The target was a carbohydrate kinase of the PfkB family from Marinoscillum luteum. Its binding site comprised an exposed strand, the helices beside it, and a separate patch of largely hydrophobic side chains. No binding was measured, and all structures and outcomes described here were computed predictions.

Target sequence: MENTKVLAFGEVLWDFIEGYKHFGGAPVNFAAHMVQCGREASIVTAVGTDKLGDQAVEEMIKLGVGQDFVQRNSHLTGRVMVFLEEGQPTYRIRNDVAYDYIEQSGINTAKLNEYGAFYFGTLAQRHPVSKAAMDFIMARGSFNTIFYDVNLRRDAYTKEVIESSFGYCTIAKMNDEEVRVLSSLLYEAEMS

Starting minibinder, 64 residues: MTEPEKILAKLPPRLRAGFKAYQSSSGNFLLIRINPDGSKMVSKEELEELIRFLDSNSDDDIPF

Predicted complex (target, then binder):
């Protein structure tokens, strides 16, 4: 990990909370944190050609996150709507957004091999296009550290994605609730 | 068996095979792949750095 360049993969999005938007996404937050720690970090992601996509690129540049793997496409930039009903948050994660369509054909494999550490989660693997891009990176990269942040969100996971992710990783992170969800999901599927 | 081991024992054995488990002070679990010779794939210092980051950024009240 010393002087190792860090590559994150996944969602870049805007959280809309009570009429205000906040830049977000676990992978881009991880990359930005690595930059703050003095490492070079980039993200493999996609944003739309919409205004929110332009603003997302501006935010990533301000955070020092490398842009070589940031794609633009015709889908809306990712977003989560947060509603407070009687003080309780309800989340809607928009489907079919830009980070669902990260294209493997847009990934420069020569630059990919400059990175020794990889961070990914579950959410951006919900759509087969981005899942295929993630699988391509795992097949072509030469990472010494592969960090799977399980980070389960709503219903945006499957047994197949989780098992594939564990097959790749050298480190997996989860909380106690996620252990319980994984236990229920994976034992039930095993028995069938 | 420690409390983290009891909780992780709920995972299927195939998922835990080849990993060693740790629990951070915030209660997050980390599974770290073990090389065939029994060594960890990451240093203790690298692991602590990653745990510190993940613990400081794991506030579930923040949407994403």

The binder's second strand paired with target Thr170 to Met174. Its first two helices lay against the target surface around Phe166, Val179 and Leu186, its third helix met target Phe30 and Phe147, and its tail reached target Leu13 and Arg153. Each trial introduced mutations into the running best binder.

Trial 1 combined I7T and R14H. Binder Ile7 had packed against target Val179, while Arg14 formed salt bridges with target Glu163 and Glu190, near the like-charged Lys159. The variant scored level with the starting design, which was retained. Thr7 still touched Val179 and His14 hydrogen-bonded to Glu163, suggesting that the salt bridges were dispensable.

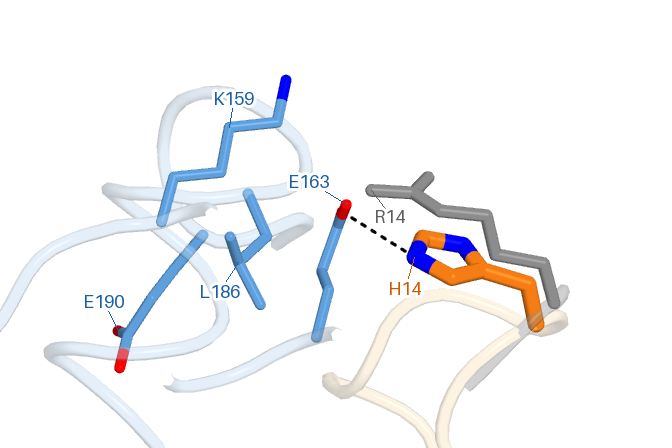
R14H beside target Lys159, Glu163 and Glu190, with the old side chain gray, the new one orange and target residues blue. Only one of the repeated predictions is pictured each time, with dashes for its possible hydrogen bonds; some don't hold up in repeat predictions, and the text doesn't count them.

Trial 2 introduced I32V and K40P. Binder Ile32, in the pairing strand, had only grazed target Thr170, and Lys40, in a loop, had no stable partner. The modelled interface improved, and this became the running best. Val32 packed against target Ile171, while Pro40 made no lasting contact. Valine may have fitted the strand better, or proline may have stiffened the loop; their contributions were not separated.

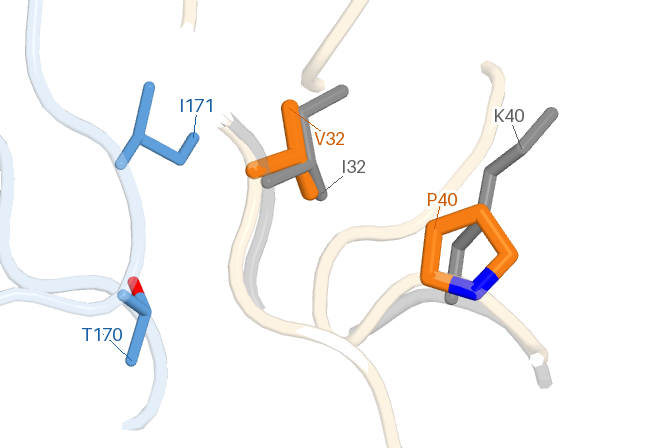
I32V and K40P with target Thr170 and Ile171.

Trial 3 made P12E, F29I, E49D and F64I. Binder Pro12 had rested on target Leu186 and Tyr187, Phe29 on target Asn175 and Asp176, and Glu49 had paired with target Arg39. Phe64 had nestled among target Leu13, Val80, Tyr91, Ile93, Leu123 and Arg153. The variant scored below the running best and was discarded. Asp49 kept the salt bridge and Ile29 shifted onto target Met174, but Glu12 approached the like-charged target Glu190, and Ile64 retained only Leu13 and Arg153. Repulsion and an underfilled pocket were both plausible causes.

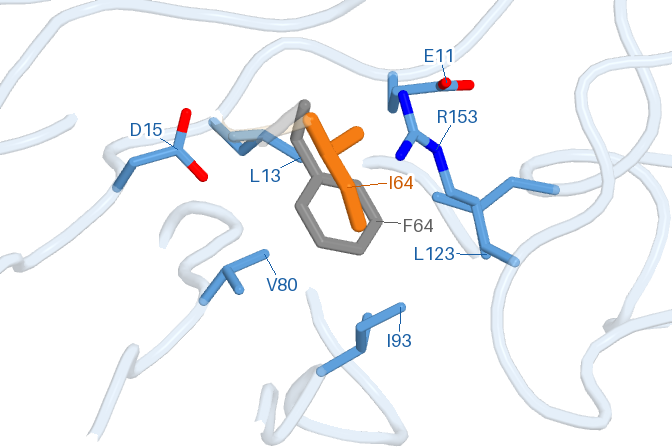
F64I among target Leu13, Val80, Ile93, Leu123 and Arg153.

Trial 4 paired R14H with N28K. Binder Arg14 had bridged to target Glu163, and Asn28 had lain against target Lys173. The modelled interface was essentially unchanged, so neither mutation was kept. His14 scarcely reached Glu163 and Lys28 still met Lys173, implying that neither position was very sensitive to charge.

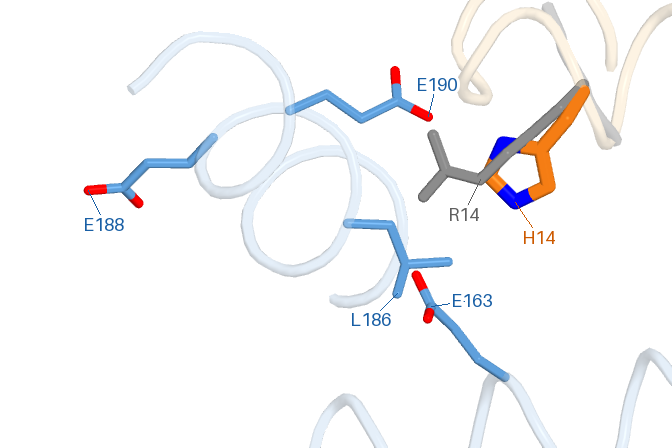
R14H near target Glu163, Leu186, Glu188 and Glu190.

In trial 5, K10R accompanied E46Q. Binder Lys10 had touched target Val179 and made a backbone hydrogen bond with target Ser183; Glu46 had hydrogen-bonded to target Thr145. The result matched the running best without replacing it. Arg10 preserved the Ser183 bond, whereas Gln46 merely brushed Thr145, whose hydrogen bond apparently mattered little.

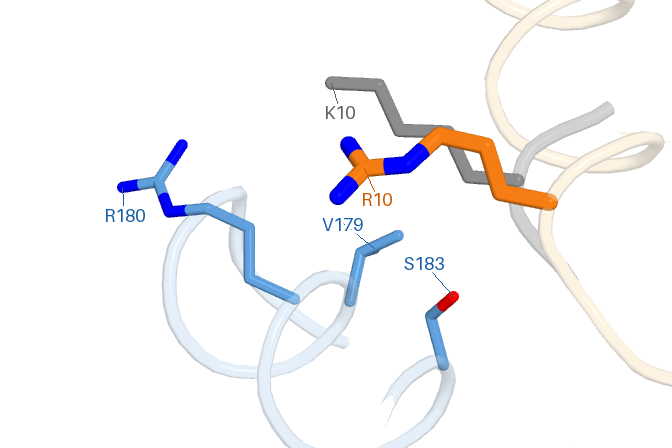
K10R beside target Val179, Arg180 and Ser183.

Trial 6 tested P12Y, N28E, V42T and L50I. Binder Pro12 had contacted target Leu186 and Tyr187, Asn28 target Lys173, and Val42 target Ile171, while Leu50 spanned target Phe30, Phe147 and Ile171. The modelled interface deteriorated, and the set was dropped. Glu28 gained a salt bridge to Lys173, but Tyr12 lost Tyr187, the more polar Thr42 hardly reached Ile171, and Ile50 lost Phe30. The combined loss of packing may have outweighed the new charge pair.

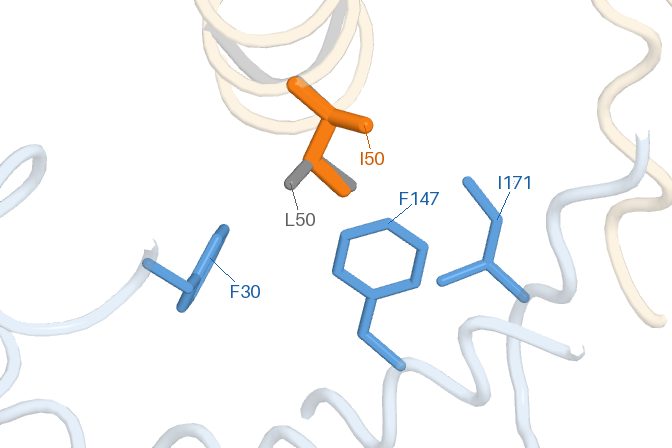
L50I against target Phe30, Phe147 and Ile171.

Trial 7 changed the third helix with E49Q and S56H. Binder Glu49 had formed a salt bridge with target Arg39, and Ser56 had skimmed target His33. The variant scored about the same, and the running best stood. Neither new side chain found a steady partner, so this salt bridge also seemed expendable.

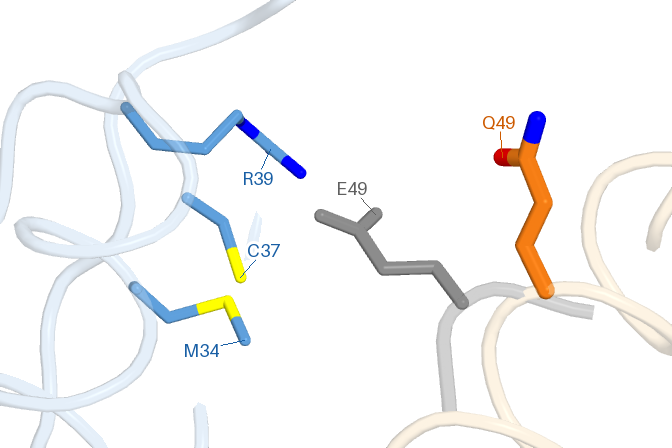
E49Q near target Met34, Cys37 and Arg39.

Trial 8 brought in R33W and P63Y. Binder Arg33 had hydrogen-bonded to the backbone of target Phe166 and Cys169; Pro63 had packed on target Tyr91 and made a backbone hydrogen bond with target Arg153. This pair scored below the running best and was set aside. Trp33 kept the strand pairing with target Thr170 but lost the side-chain bonds, which arginine's multiple donors suit well. Tyr63 exchanged proline's contacts for target Asp15, Ile17 and His22. Either change could have been responsible.

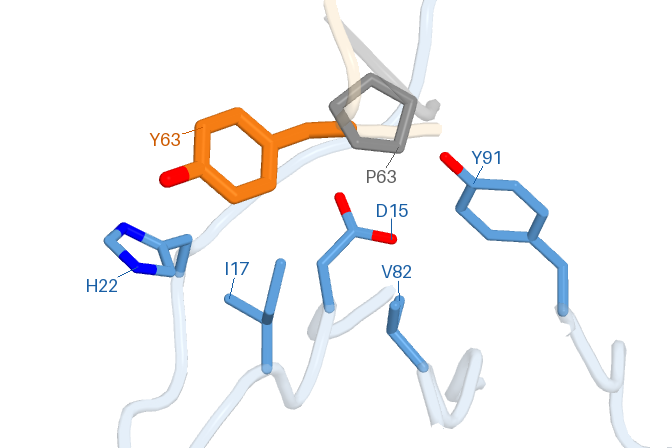
P63Y with target Asp15, Ile17, His22, Val82 and Tyr91.

Trial 9 combined E49L and L50I, replacing the binder glutamate paired with target Arg39 and the leucine touching target Phe30, Phe147 and Ile171. The modelled interface improved, and both mutations were carried forward. Leu49 packed against target Met34, Cys37 and Arg39, while binder Glu46 took over the salt bridge. Ile50 again lacked the Phe30 contact. Added hydrophobic packing with the charge pair preserved may have helped, although neither mutation was isolated here.

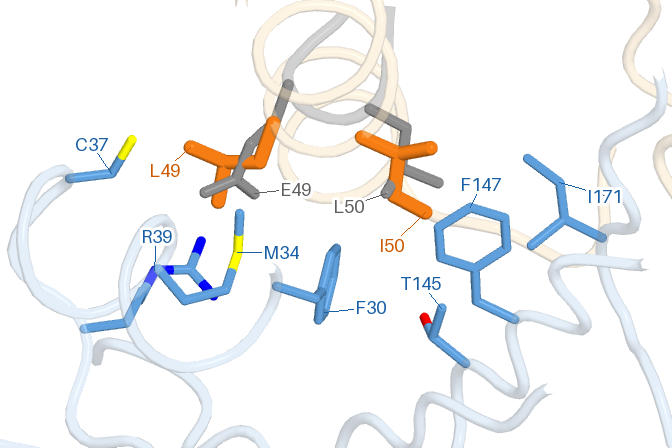
E49L and L50I with target Phe30, Met34, Cys37, Arg39, Phe147 and Ile171.

Trial 10 applied I7T, N28K, I50L and L54A. Binder Ile7 had touched target Val179, Ile50 target Phe147 and Ile171, and both Asn28 and Leu54 target Lys173. Scoring above its parent, the variant became the running best. Thr7 and Ala54 kept their partners, Lys28 moved off Lys173, and Leu50 regained target Phe30. Binder Phe53 now reached Phe147, perhaps because alanine left it room. I7T and N28K had appeared in neutral trials, which pointed tentatively to the helix repacking.

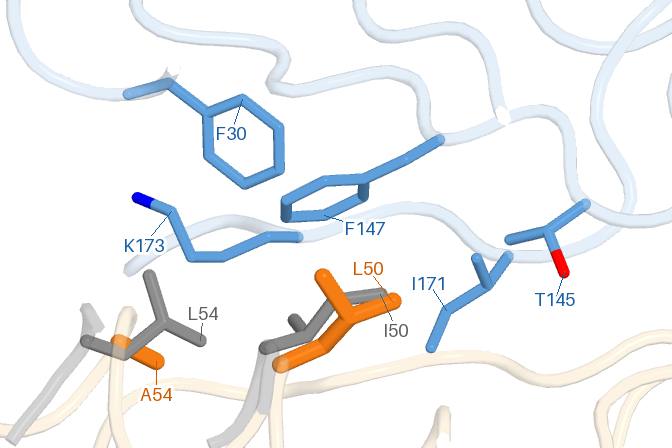
I50L and L54A with target Phe30, Phe147, Ile171 and Lys173.

Trial 11 joined R14H with L49E. Binder Arg14 had bridged to target Glu163 and Glu190, and Leu49 had packed on target Met34 and Cys37. The modelled interface held steady, and the running best remained. His14 hydrogen-bonded to Glu163, while Glu49 kept Met34 and replaced binder Glu46 as the partner of target Arg39, an apparently even exchange.

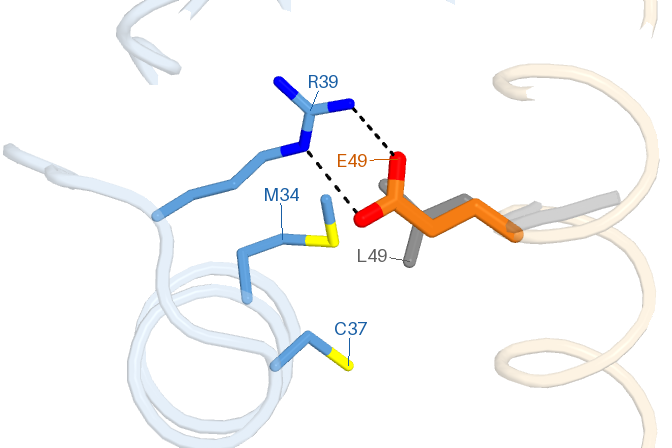
L49E beside target Met34, Cys37 and Arg39.

Trial 12 made L49E alone, removing the binder leucine that lay on target Met34 and Cys37. It scored on a par with the running best and was not adopted. Glu49 touched target Met1 and Met34 and paired with target Arg39. In this background either hydrophobic packing or a salt bridge seemed to serve, which cautioned against crediting leucine alone for trial 9.

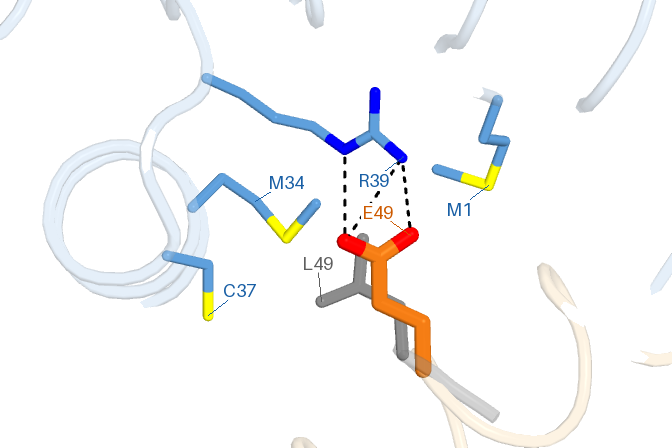
L49E with target Met1, Met34, Cys37 and Arg39.

Trial 13 comprised K10I, L11Q, F29M and D61Y. Binder Lys10 and Leu11 had made backbone hydrogen bonds with target Ser183 and Tyr187, respectively. Phe29 had packed on target Asn175 and Asp176, and Asp61 had touched target Tyr91 and formed a salt bridge with target Arg153. The modelled interface deteriorated, and the variant was rejected. Ile10 and Gln11 had no stable contacts, Met29 shifted to target Met174 and Val179, and Tyr61 met only target Pro89. Looser anchoring of both the first helix and the tail probably contributed.

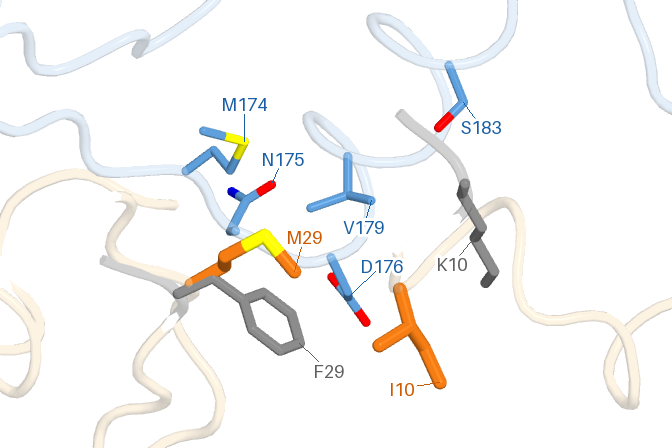
F29M and K10I with target Met174, Asn175, Asp176, Val179 and Ser183.

Trial 14 introduced L15Q, L31Q, M41E and E46D. Binder Leu15 had packed on target Phe166 and Leu186, Leu31 on target Met174, and Met41 on target Thr170; Glu46 had paired with target Arg39. The variant scored far below the running best and was discarded. Asp46 retained the salt bridge, but Gln15 moved to target Glu163, Gln31 kept only its backbone pairing with target Ala172, and Glu41 hardly met Thr170. Putting polar groups on largely nonpolar surface was the likely cost, though no single mutation could be blamed.

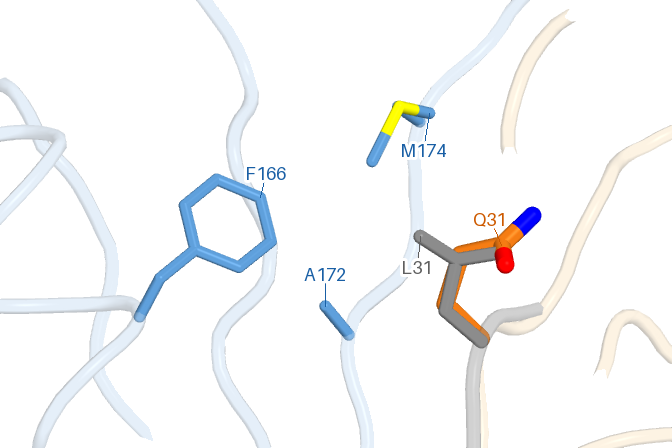
L31Q beside target Phe166, Ala172 and Met174.

Trial 15 made P12G, replacing the binder loop proline that rested on target Leu186 and Tyr187. The modelled interface improved, and the mutation was kept. Gly12 had no steady contact, so its own interactions did not explain the gain. A more flexible loop may have let its neighbours settle, since binder Leu11 now packed on target Met174 and Arg33 gained a hydrogen bond to the backbone of target Gly167.

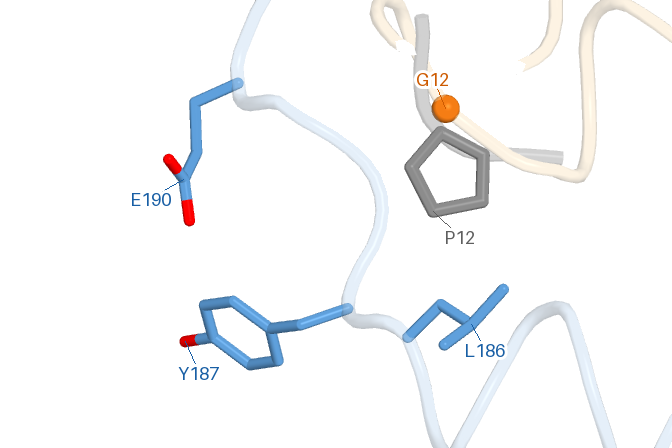
P12G near target Leu186, Tyr187 and Glu190.

The design from trial 15 was the best overall. It carried I7T, P12G, N28K, I32V, K40P, E49L and L54A, scored far above the starting design, and had a confidently predicted interface.

Final sequence: MTEPEKTLAKLGPRLRAGFKAYQSSSGKFLLVRINPDGSPMVSKEELELLIRFADSNSDDDIPF

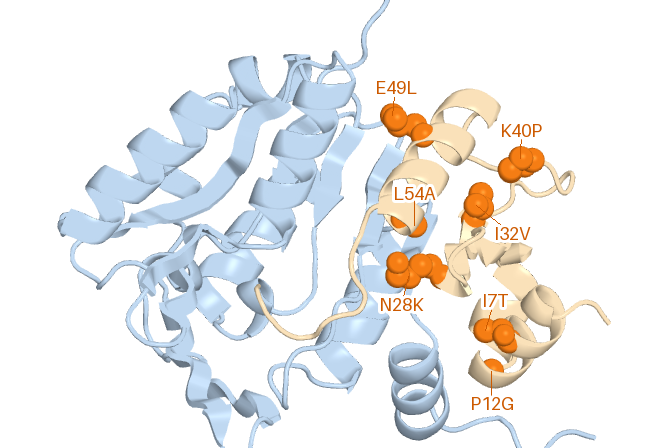
The final complex, with the target pale blue, the binder pale orange and side chains that differ from the start as orange spheres.

For this target, the predictions favored a binder strand paired with target Thr170, Ala172 and Met174, surrounded by hydrophobic side chains. These were binder Leu11 and Leu31 against target Met174, Leu15 against target Phe166, Val32 and Val42 against target Ile171, and Leu50 and Phe53 against target Phe30 and Phe147, with a small Ala54 alongside. The favored design also had aromatic residues at binder positions 29 and 64, Arg33 donating hydrogen bonds to the target backbone, and Asp61 paired with target Arg153. Most of these preferences were inferred from contacts and grouped mutations; only glycine at position 12 was isolated as an improvement.

Binder positions 7, 14 and 49 tolerated alternatives, and their contacts offered little predicted advantage over one another. The predictions argued against combinations that put polar residues at hydrophobic positions 11, 15, 31, 41 or 42, placed an acidic or bulky residue at 12, removed the donors of Arg33, or disturbed the tail at 61, 63 and 64.